# A Mixed Acidic and Greasy Surface: Substitutions in a Nanobody Interface

Some protein surfaces ask a binder to do two things at once. This one sets glutamates among leucine, isoleucine and aromatic side chains, with a lysine at one edge. A binder must cover the greasy parts, give the acidic groups suitable partners, and avoid bringing its own negative charge too close to them.

The target is a GTP-binding protein from Flavobacterium, and the chain shown may be only one domain of it. The binder is a nanobody, a single antibody domain that makes contact mainly through three loops, CDR1, CDR2 and CDR3. Both chains are numbered sequentially from their first residue.

Target sequence: MIKKDKPDNVVFSSEHGYNASLLPYATSVGAPVIKADDLAGWKGMGLNKVKKEFESKFNELKMQYQDLIEEFQWNELVYNARFSFEPIVGEIYHLYKDADGFDFLSLIGPKEWNKEHIATFRLNSDKKWILIN

Starting nanobody sequence: EVQLAESGGGLVEPGGSLRLSCAASGRTSDIYLMGWGRQAPGKQRELVATITEGGTIEYVDSVKGRFTISRDNAKNTVYLQMNSLKPEDTAVYYCNAIDYDDVLTDDRSWGQGTQVTVSS

In silico complex, binder last:
């Protein structure tokens, strides 16, 4: 006979379900007693809730990481491009791919010529290129 | 609405110089870009030189070192000094402007144009 010596974190073997008279659900609001065979279900639900919270937080961090990498990659692309001018904070510039595969920055918008437009940026006060479209 | 008025065109020999000017009038308080385009006979109009309110300048390669754009923000006027002119510079030259609100839509206002002819 397995002895019940404590009711807390231990998964109990089968007590008979059943002194249960079962709270079957007796819909008593007074003080339903959680029986030992229900404790494994309680722990399982608790663990599942904790898992879902951790998965949610992980997914948030993953998206922030991906956004950071993408932002850095845009800035690296712009800073490796050819400039014919020194950009000014607050101004808008367009990034293009040259026929020779070099990228270049221009004031000329994509409607004005047949160059392959990559993206458009504004330069901020931290010298970071902010993607606009 | 911005109205643009060009002047300074004419006939010049190869190697000569001309200075174009363009005054903007009407709703001028938010002009971001001013510049010059040109259209040769039988060709599409192309941008030639552009200058921002902040003073950033860009030229197309065919005119670098020969043309100089400048801007007087107080007069809402842009200038194009054209030196070492070649027959292939023959075109109608158009002033243009973009408001700050129109930069992303690339909605450019254009002037009526002034003829530049380079002929020996």
């Amino acid at each position: 006979m397995i002895k019940k010596d404590k009711p807390d974190n231990v998964v109990f073997s089968s007590e008979h379900g059943y002194n249960a008279s079962l709270l079957p659900y007796a819909t008593s609001v007074g003080a339903p007693v959680i029986k030992a065979d229900d404790l494994a279900g309680w722990k399982g639900m608790g663990l599942n809730k904790v898992k879902k919270e951790f998965e949610s937080k992980f997914n948030e961090l993953k998206m922030q990481y991906q956004d950071l990498i993408e932002e850095f990659q845009w800035n690296e692309l712009v800073y490796n491009a050819r400039f014919s001018f020194e950009p000014i904070v607050g101004e808008i510039y367009h990034l293009y791919k040259d026929a020779d595969g070099f990228d270049f920055l221009s004031l000329i918008g994509p409607k004005e010529w047949n160059k392959e437009h990559i993206a458009t940026f504004r330069l901020n006060s931290d010298k970071k290129w902010i993607l606009i479209n | 609405e911005v109205q643009l008025a060009e002047s300074g065109g004419g006939l010049v020999e190869p190697g000569g110089s001309l200075r174009l000017s363009c005054a903007a009038s009407g709703r001028t308080s938010d002009i971001y870009l001013m510049g010059w385009g040109r259209q040769a006979p039988g060709k599409q109009r192309e941008l030639v030189a552009t200058i921002t309110e902040g003073g950033t300048i860009e030229y197309v390669d065919s005119v670098k070192g020969r043309f100089t754009i400048s801007r007087d923000n107080a007069k809402n006027t842009v200038y194009l000094q054209m030196n070492s002119l070649k027959p292939e510079d023959t075109a109608v030259y158009y002033c243009n402007a973009i408001d700050y609100d129109d930069v992303l839509t690339d909605d450019r206002s254009w002037g009526q144009g002034t003829q530049v002819t380079v002929s020996s």

Every structure and every outcome below is computed; none has been measured in a laboratory.

In the starting model, the nanobody's CDR1 residue Y32 packs on the target's E91 and hydrogen-bonds to the backbone of I92. From CDR2, T52 and T56 both hydrogen-bond to the target's E91, T56 also reaches Y93, and T50 packs on L107. E58 hydrogen-bonds to the target's S106. In CDR3, V103 packs on the target's I92, while R108 forms a salt bridge with E112. Each round changes the template, meaning the best design so far, at two or three positions.

## 1. T50F + T56K + V103Y

With these three substitutions the modelled interface deteriorates sharply, and the starting design remains the template. T50 packs on the target's L107, T56 packs on F85 and L107 and hydrogen-bonds to E91 and Y93, and V103 packs on I92. The variant has no reliable predicted placement, so no new contacts can be read. All three side chains are larger than those they replace, so crowding is a possible reason, though the round cannot say at which position.

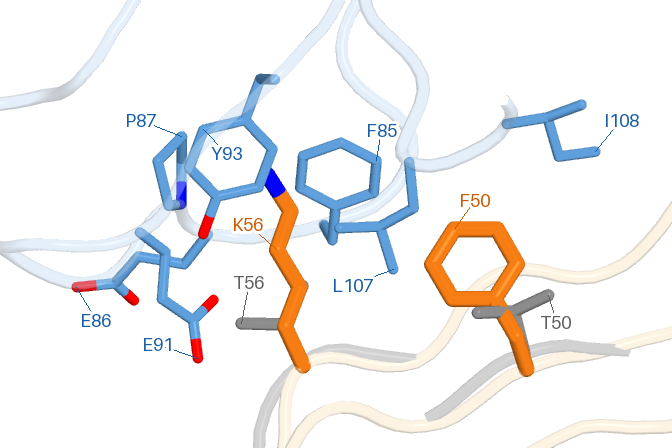
T50F and T56K laid onto the earlier design's pose, with old side chains gray, new ones orange, and the target's residues, including F85, E91, Y93 and L107, blue. Dashes in these pictures mark polar contacts in a single prediction; some don't hold up in repeat predictions, and the text doesn't count them.

## 2. Y100W + T105S + D106G

This CDR3 trio improves the modelled interface and becomes the template. Y100 has no steady target contact, whereas W100 packs on the target's I92. T105 loses its backbone hydrogen bond to K111, and S105 only grazes that lysine. D106 packs on K111 but sits near E112, another negative charge; G106 removes that clash of like charges, which may help. The three effects are not separated.

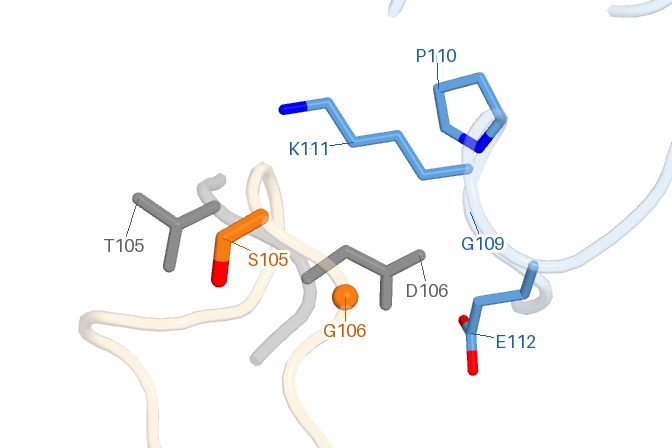
T105S and D106G beside the target's G109, P110, K111 and E112.

## 3. Y32R + L104F

Here the modelled interface becomes far worse, and the template stands. Y32, in CDR1, packs on the target's E91 and hydrogen-bonds to the backbone of I92; L104, in CDR3, packs on T120. Neither replacement can be assigned a dependable contact. Arginine could offer E91 a positive charge, but it lacks tyrosine's aromatic ring, a loss that may matter. L104F could equally be responsible.

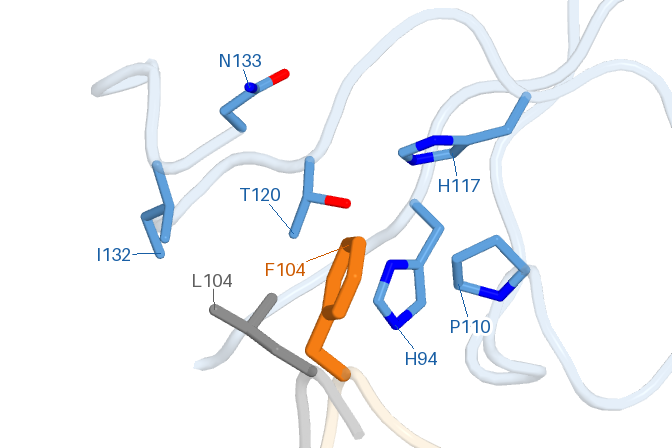
L104F near the target's P110, H117, T120, I132 and N133.

## 4. W100Y + R108Y

The pair leaves the modelled interface about level with the template, which is retained. Y100 gives up the packing of W100 on the target's I92. Y108 still packs on E112 but, being uncharged, cannot keep R108's salt bridge. Elsewhere, L47 now packs on E112 and S105 makes a backbone hydrogen bond to K111, while T56 no longer packs on Y93. These gains may offset the losses.

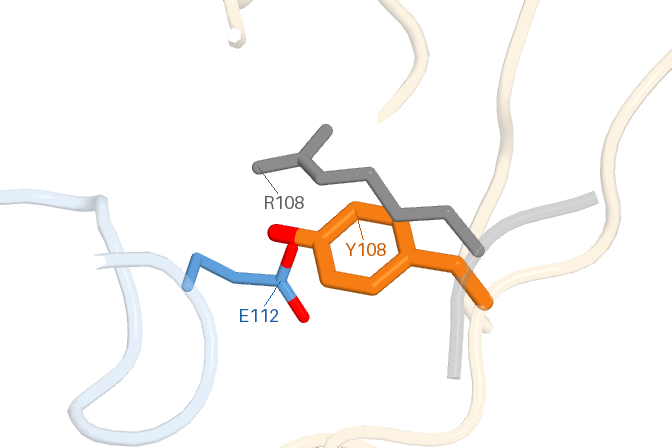
R108Y facing the target's E112.

## 5. T52R + T56M

Two neighbouring CDR2 threonines change, and the modelled interface deteriorates badly; the template is unchanged. T52 packs on the target's E91 and L107 and hydrogen-bonds to E91. T56 hydrogen-bonds to E91 and Y93 while packing on F85, Y93 and L107. The new pose is too uncertain to interpret. Methionine cannot replace the hydrogen bonds of T56's hydroxyl, one plausible cost, but the effect of T52R is not isolated.

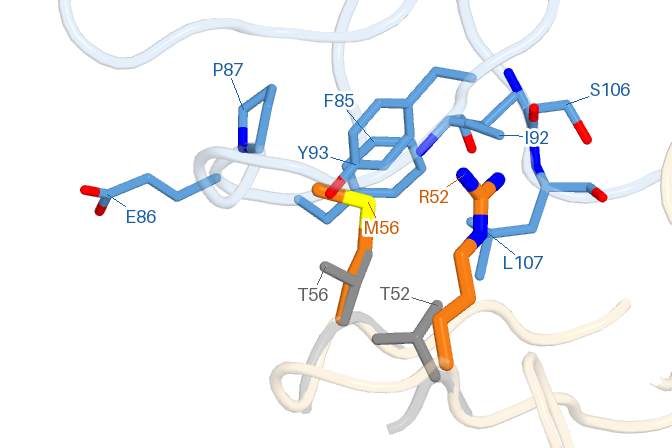
T52R and T56M laid onto the earlier design's pose, near the target's F85, Y93, S106 and L107.

## 6. I57V + I98L

Two conservative swaps of one greasy side chain for another bring an improvement in the modelled interface, and both are carried forward. I57, in CDR2, lies at the fringe of the target's F85; V57 lightly meets F85 and L107. I98, in CDR3, has only a marginal contact with E112, and L98 has no steady one. T56 even loses its packing on L107. The contacts do not explain the gain.

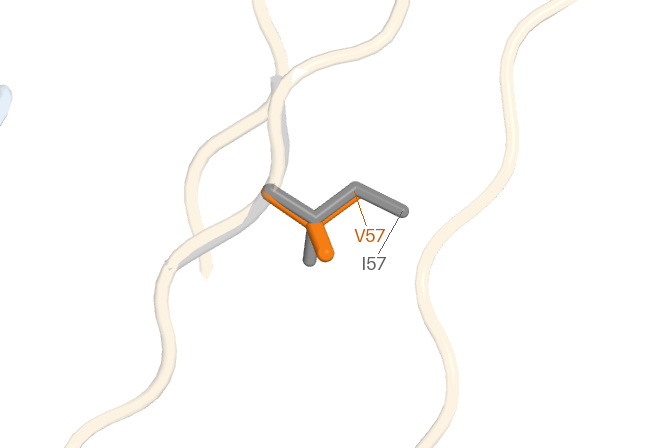
I57V, with no target residue close enough to be drawn.

## 7. Y32K + T50I + G55D

A large deterioration of the modelled interface follows, so the template stays. Y32 packs on the target's E91 and hydrogen-bonds to the backbone of I92, T50 packs on L107, and G55 lies lightly against I88 and E91. The prediction offers no trustworthy pose for the variant. D55 would bring a negative charge toward the negative E91, a likely penalty, but the other two substitutions remain possible causes.

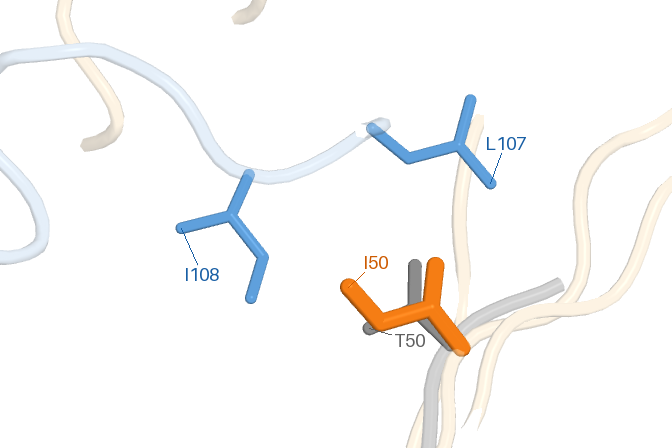
T50I beside the target's L107 and I108.

## 8. Y32T + T56N + G106H

One substitution in each CDR makes the modelled interface much worse, and none is kept. Y32 supplies contacts to the target's E91 and I92, T56 packs on F85 and hydrogen-bonds to E91 and Y93, and G106 has a slight contact with E112. What replaces them is unclear, because the new placement is unreliable. Threonine is smaller than tyrosine and has no ring to cover E91, which may contribute.

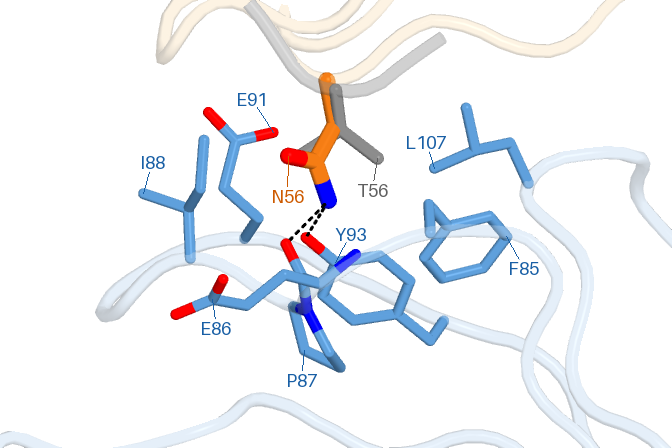
T56N among the target's F85, I88, E91, Y93 and L107.

## 9. T56Y + S105D

The modelled interface is far poorer with this pair, and the template holds, although this time the contacts can be read. Y56 packs on the target's F85, Y93 and L107, but T56's hydrogen bonds to E91 and Y93 are gone. D105 gains a salt bridge with K111. Extra packing and a new charge pair thus accompany a worse result; the lost hydrogen bonds are a possible cause.

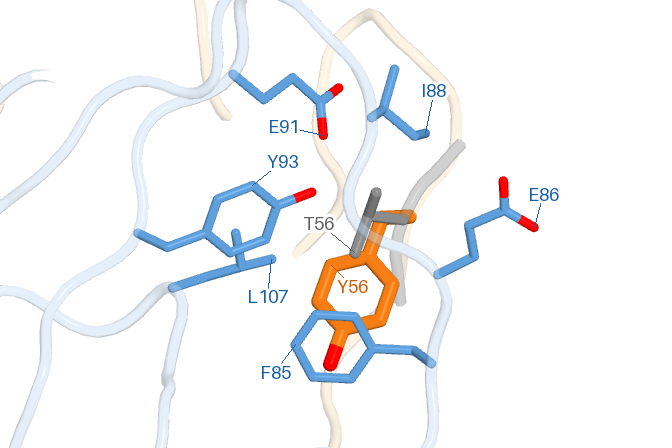
T56Y near the target's F85, E91, Y93 and L107.

## 10. G54R + V57Q + G106V

The modelled interface deteriorates, though less drastically than in the round before, and the template remains. G54's backbone hydrogen bond to the target's E91 disappears; R54 instead packs on I88 and hydrogen-bonds to the backbone of V89. Q57 keeps only a faint contact with F85, and V106 packs on G109 and E112. L47, E58 and L104 also gain packing, on E112, F85 and I132. Losing the E91 bond may outweigh these additions, but the cause is unresolved.

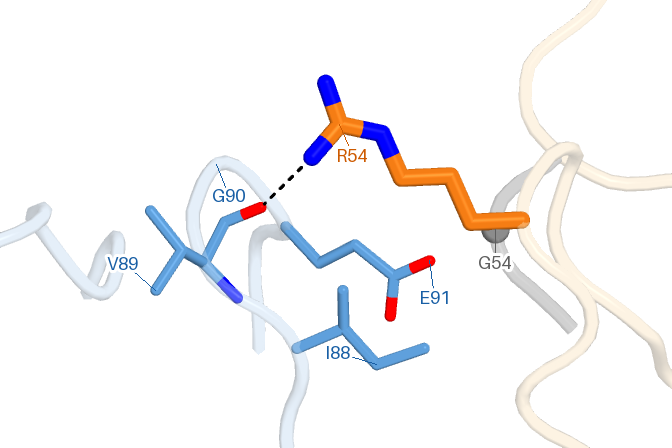
G54R near the target's I88, V89, G90 and E91.

## 11. T56N + V103L

Again the modelled interface falls far below the template, which is kept. N56 packs on the target's F85 and I88 and hydrogen-bonds to Y93 and the backbone of E86, but loses T56's bond to E91. L103 still packs on I92, as V103 does. Farther along CDR3, L104 drops its packing on T120 and N133. The missing E91 bond is one candidate reason; the L104 losses are another.

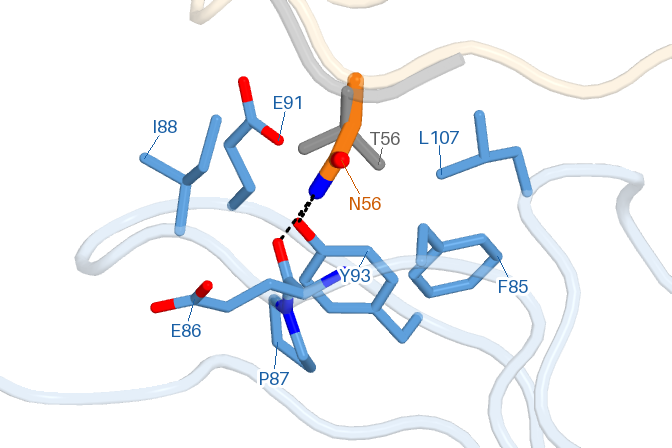
T56N beside the target's F85, E86, I88, E91 and Y93.

## 12. L33F + T56V

Both replacements are hydrophobic, and the modelled interface is much worse for the pair; the template carries on. L33, in CDR1, lightly meets the target's L107, while T56 packs on F85 and hydrogen-bonds to E91 and Y93. The variant's own contacts cannot be read with confidence. Valine is close to threonine in size but has no hydroxyl, so lost hydrogen bonding is a reasonable suspicion, with L33F still a possible contributor.

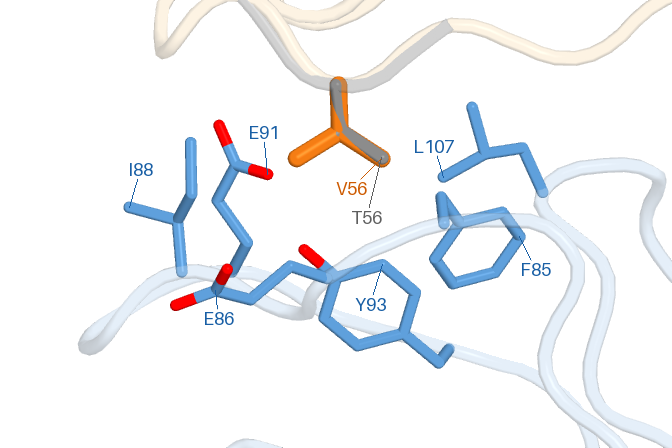
T56V laid onto the earlier design's pose, near the target's F85, E91, Y93 and L107.

## 13. G55H + V103S

The modelled interface deteriorates with this pair, and the template is retained. H55 still brushes the target's E91 but no longer reaches I88. S103 has only a slight contact with I92, where V103 packs. L104 trades T120 and N133 for I132, while L47 gains E112 and T56 gains L107. Serine is smaller and more polar than valine, a poorer match for I92, which may explain part of the loss.

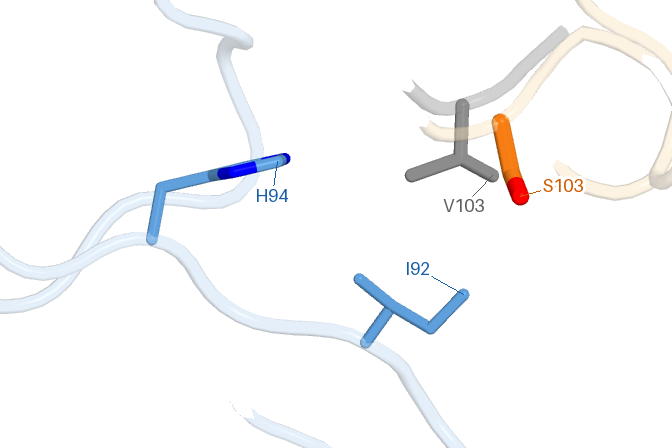
V103S near the target's I92 and H94.

## 14. G54Y + V103Y + S105W

Three aromatic side chains enter together, and the modelled interface becomes far worse, leaving the template in place. G54 makes a backbone hydrogen bond to the target's E91, V103 packs on I92, and S105 lightly meets K111. No replacement contact can be trusted. The added bulk may not fit, but which position is at fault stays open.

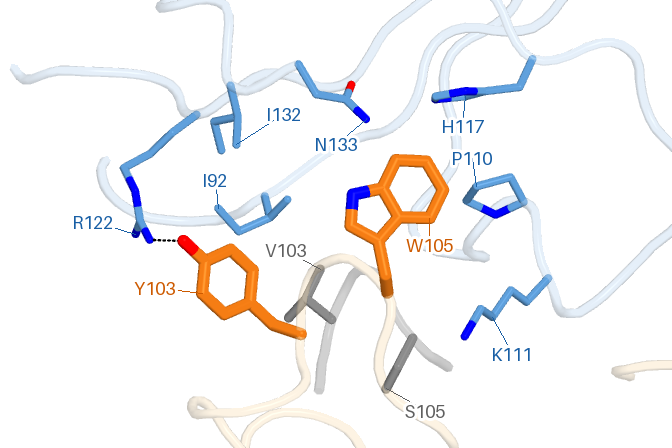
V103Y and S105W near the target's I92, P110, K111 and H117.

## 15. T50P + L104M

This pair improves the modelled interface, and the template takes on both substitutions. P50 keeps T50's packing on the target's L107. M104 retains L104's packing on T120 and N133 and adds P110. Contacts also appear elsewhere: L33 packs on L107, L47 on E112 and E58 on F85. The broader hydrophobic contact may account for the gain, though the two substitutions are not tested apart.

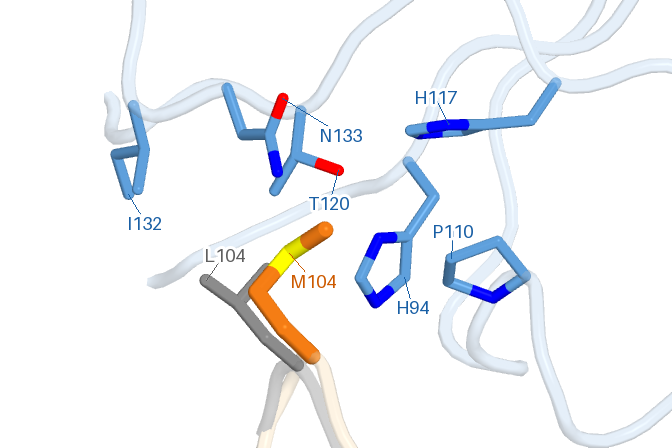
L104M among the target's P110, H117, T120, I132 and N133.

## 16. Y32K + T52I

Put into the new template, this pair causes a severe deterioration in the modelled interface and is not kept. Y32 packs on the target's E91 and I92 and hydrogen-bonds to the backbone of I92; T52 packs on E91 and L107 and hydrogen-bonds to E91. The variant gives no pose firm enough to compare. Isoleucine cannot form T52's side-chain hydrogen bond, a probable cost, but Y32K may also contribute.

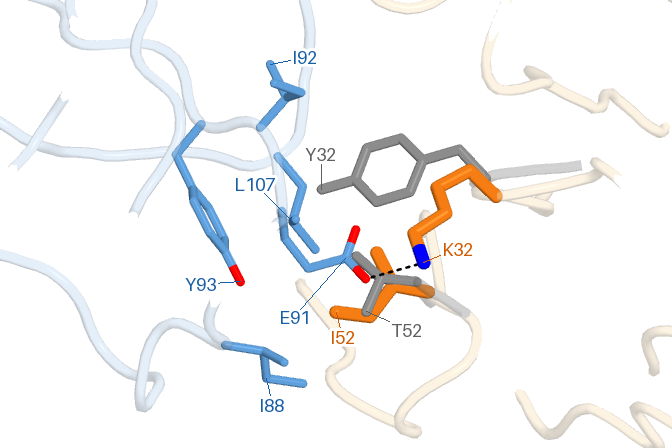
Y32K and T52I near the target's I88, E91, I92, Y93 and L107.

## The best design and what this target wants

The best design is the template formed in round 15. It differs from the start by Y100W, T105S, D106G, I57V, I98L, T50P and L104M. Its modelled interface is far better than the starting one, with moderate confidence.

Final nanobody sequence: EVQLAESGGGLVEPGGSLRLSCAASGRTSDIYLMGWGRQAPGKQRELVAPITEGGTVEYVDSVKGRFTISRDNAKNTVYLQMNSLKPEDTAVYYCNALDWDDVMSGDRSWGQGTQVTVSS

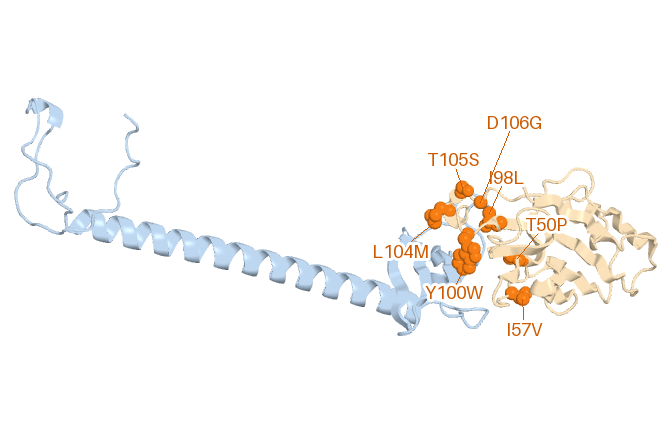
The whole final complex, with the target pale blue, the nanobody pale orange, and the side chains that differ from the start shown as orange spheres.

The predictions favor a small hydroxyl-bearing side chain at nanobody positions 52 and 56, facing the target's E91. Every set that alters T52 or T56 does far worse, whether the newcomer is charged, greasy, aromatic or an amide. At position 32 they favor tyrosine against E91 and I92: lysine, arginine and threonine all appear in sets that fail badly. Companion substitutions are present each time, so these are strong patterns rather than isolated proofs.

Around that center, the target's greasy patches favor fitted hydrophobic contact: proline at 50 against L107, valine at 103 against I92, and methionine at 104 against P110, T120 and N133. Tryptophan at 100 adds packing on I92, yet exchanging it along with R108 costs little, so neither looks essential. E58 keeps hydrogen bonds to S106 and the backbone of L107 in the final model, but is never varied.

Glycine is the safer choice at 54, where its backbone meets E91, and at 55 and 106, since every set replacing one of these glycines loses ground. What to avoid, on this evidence, is added bulk at 54 or 103, negative charge near E91 or E112, and any trade of the E91 hydrogen bonds for extra packing.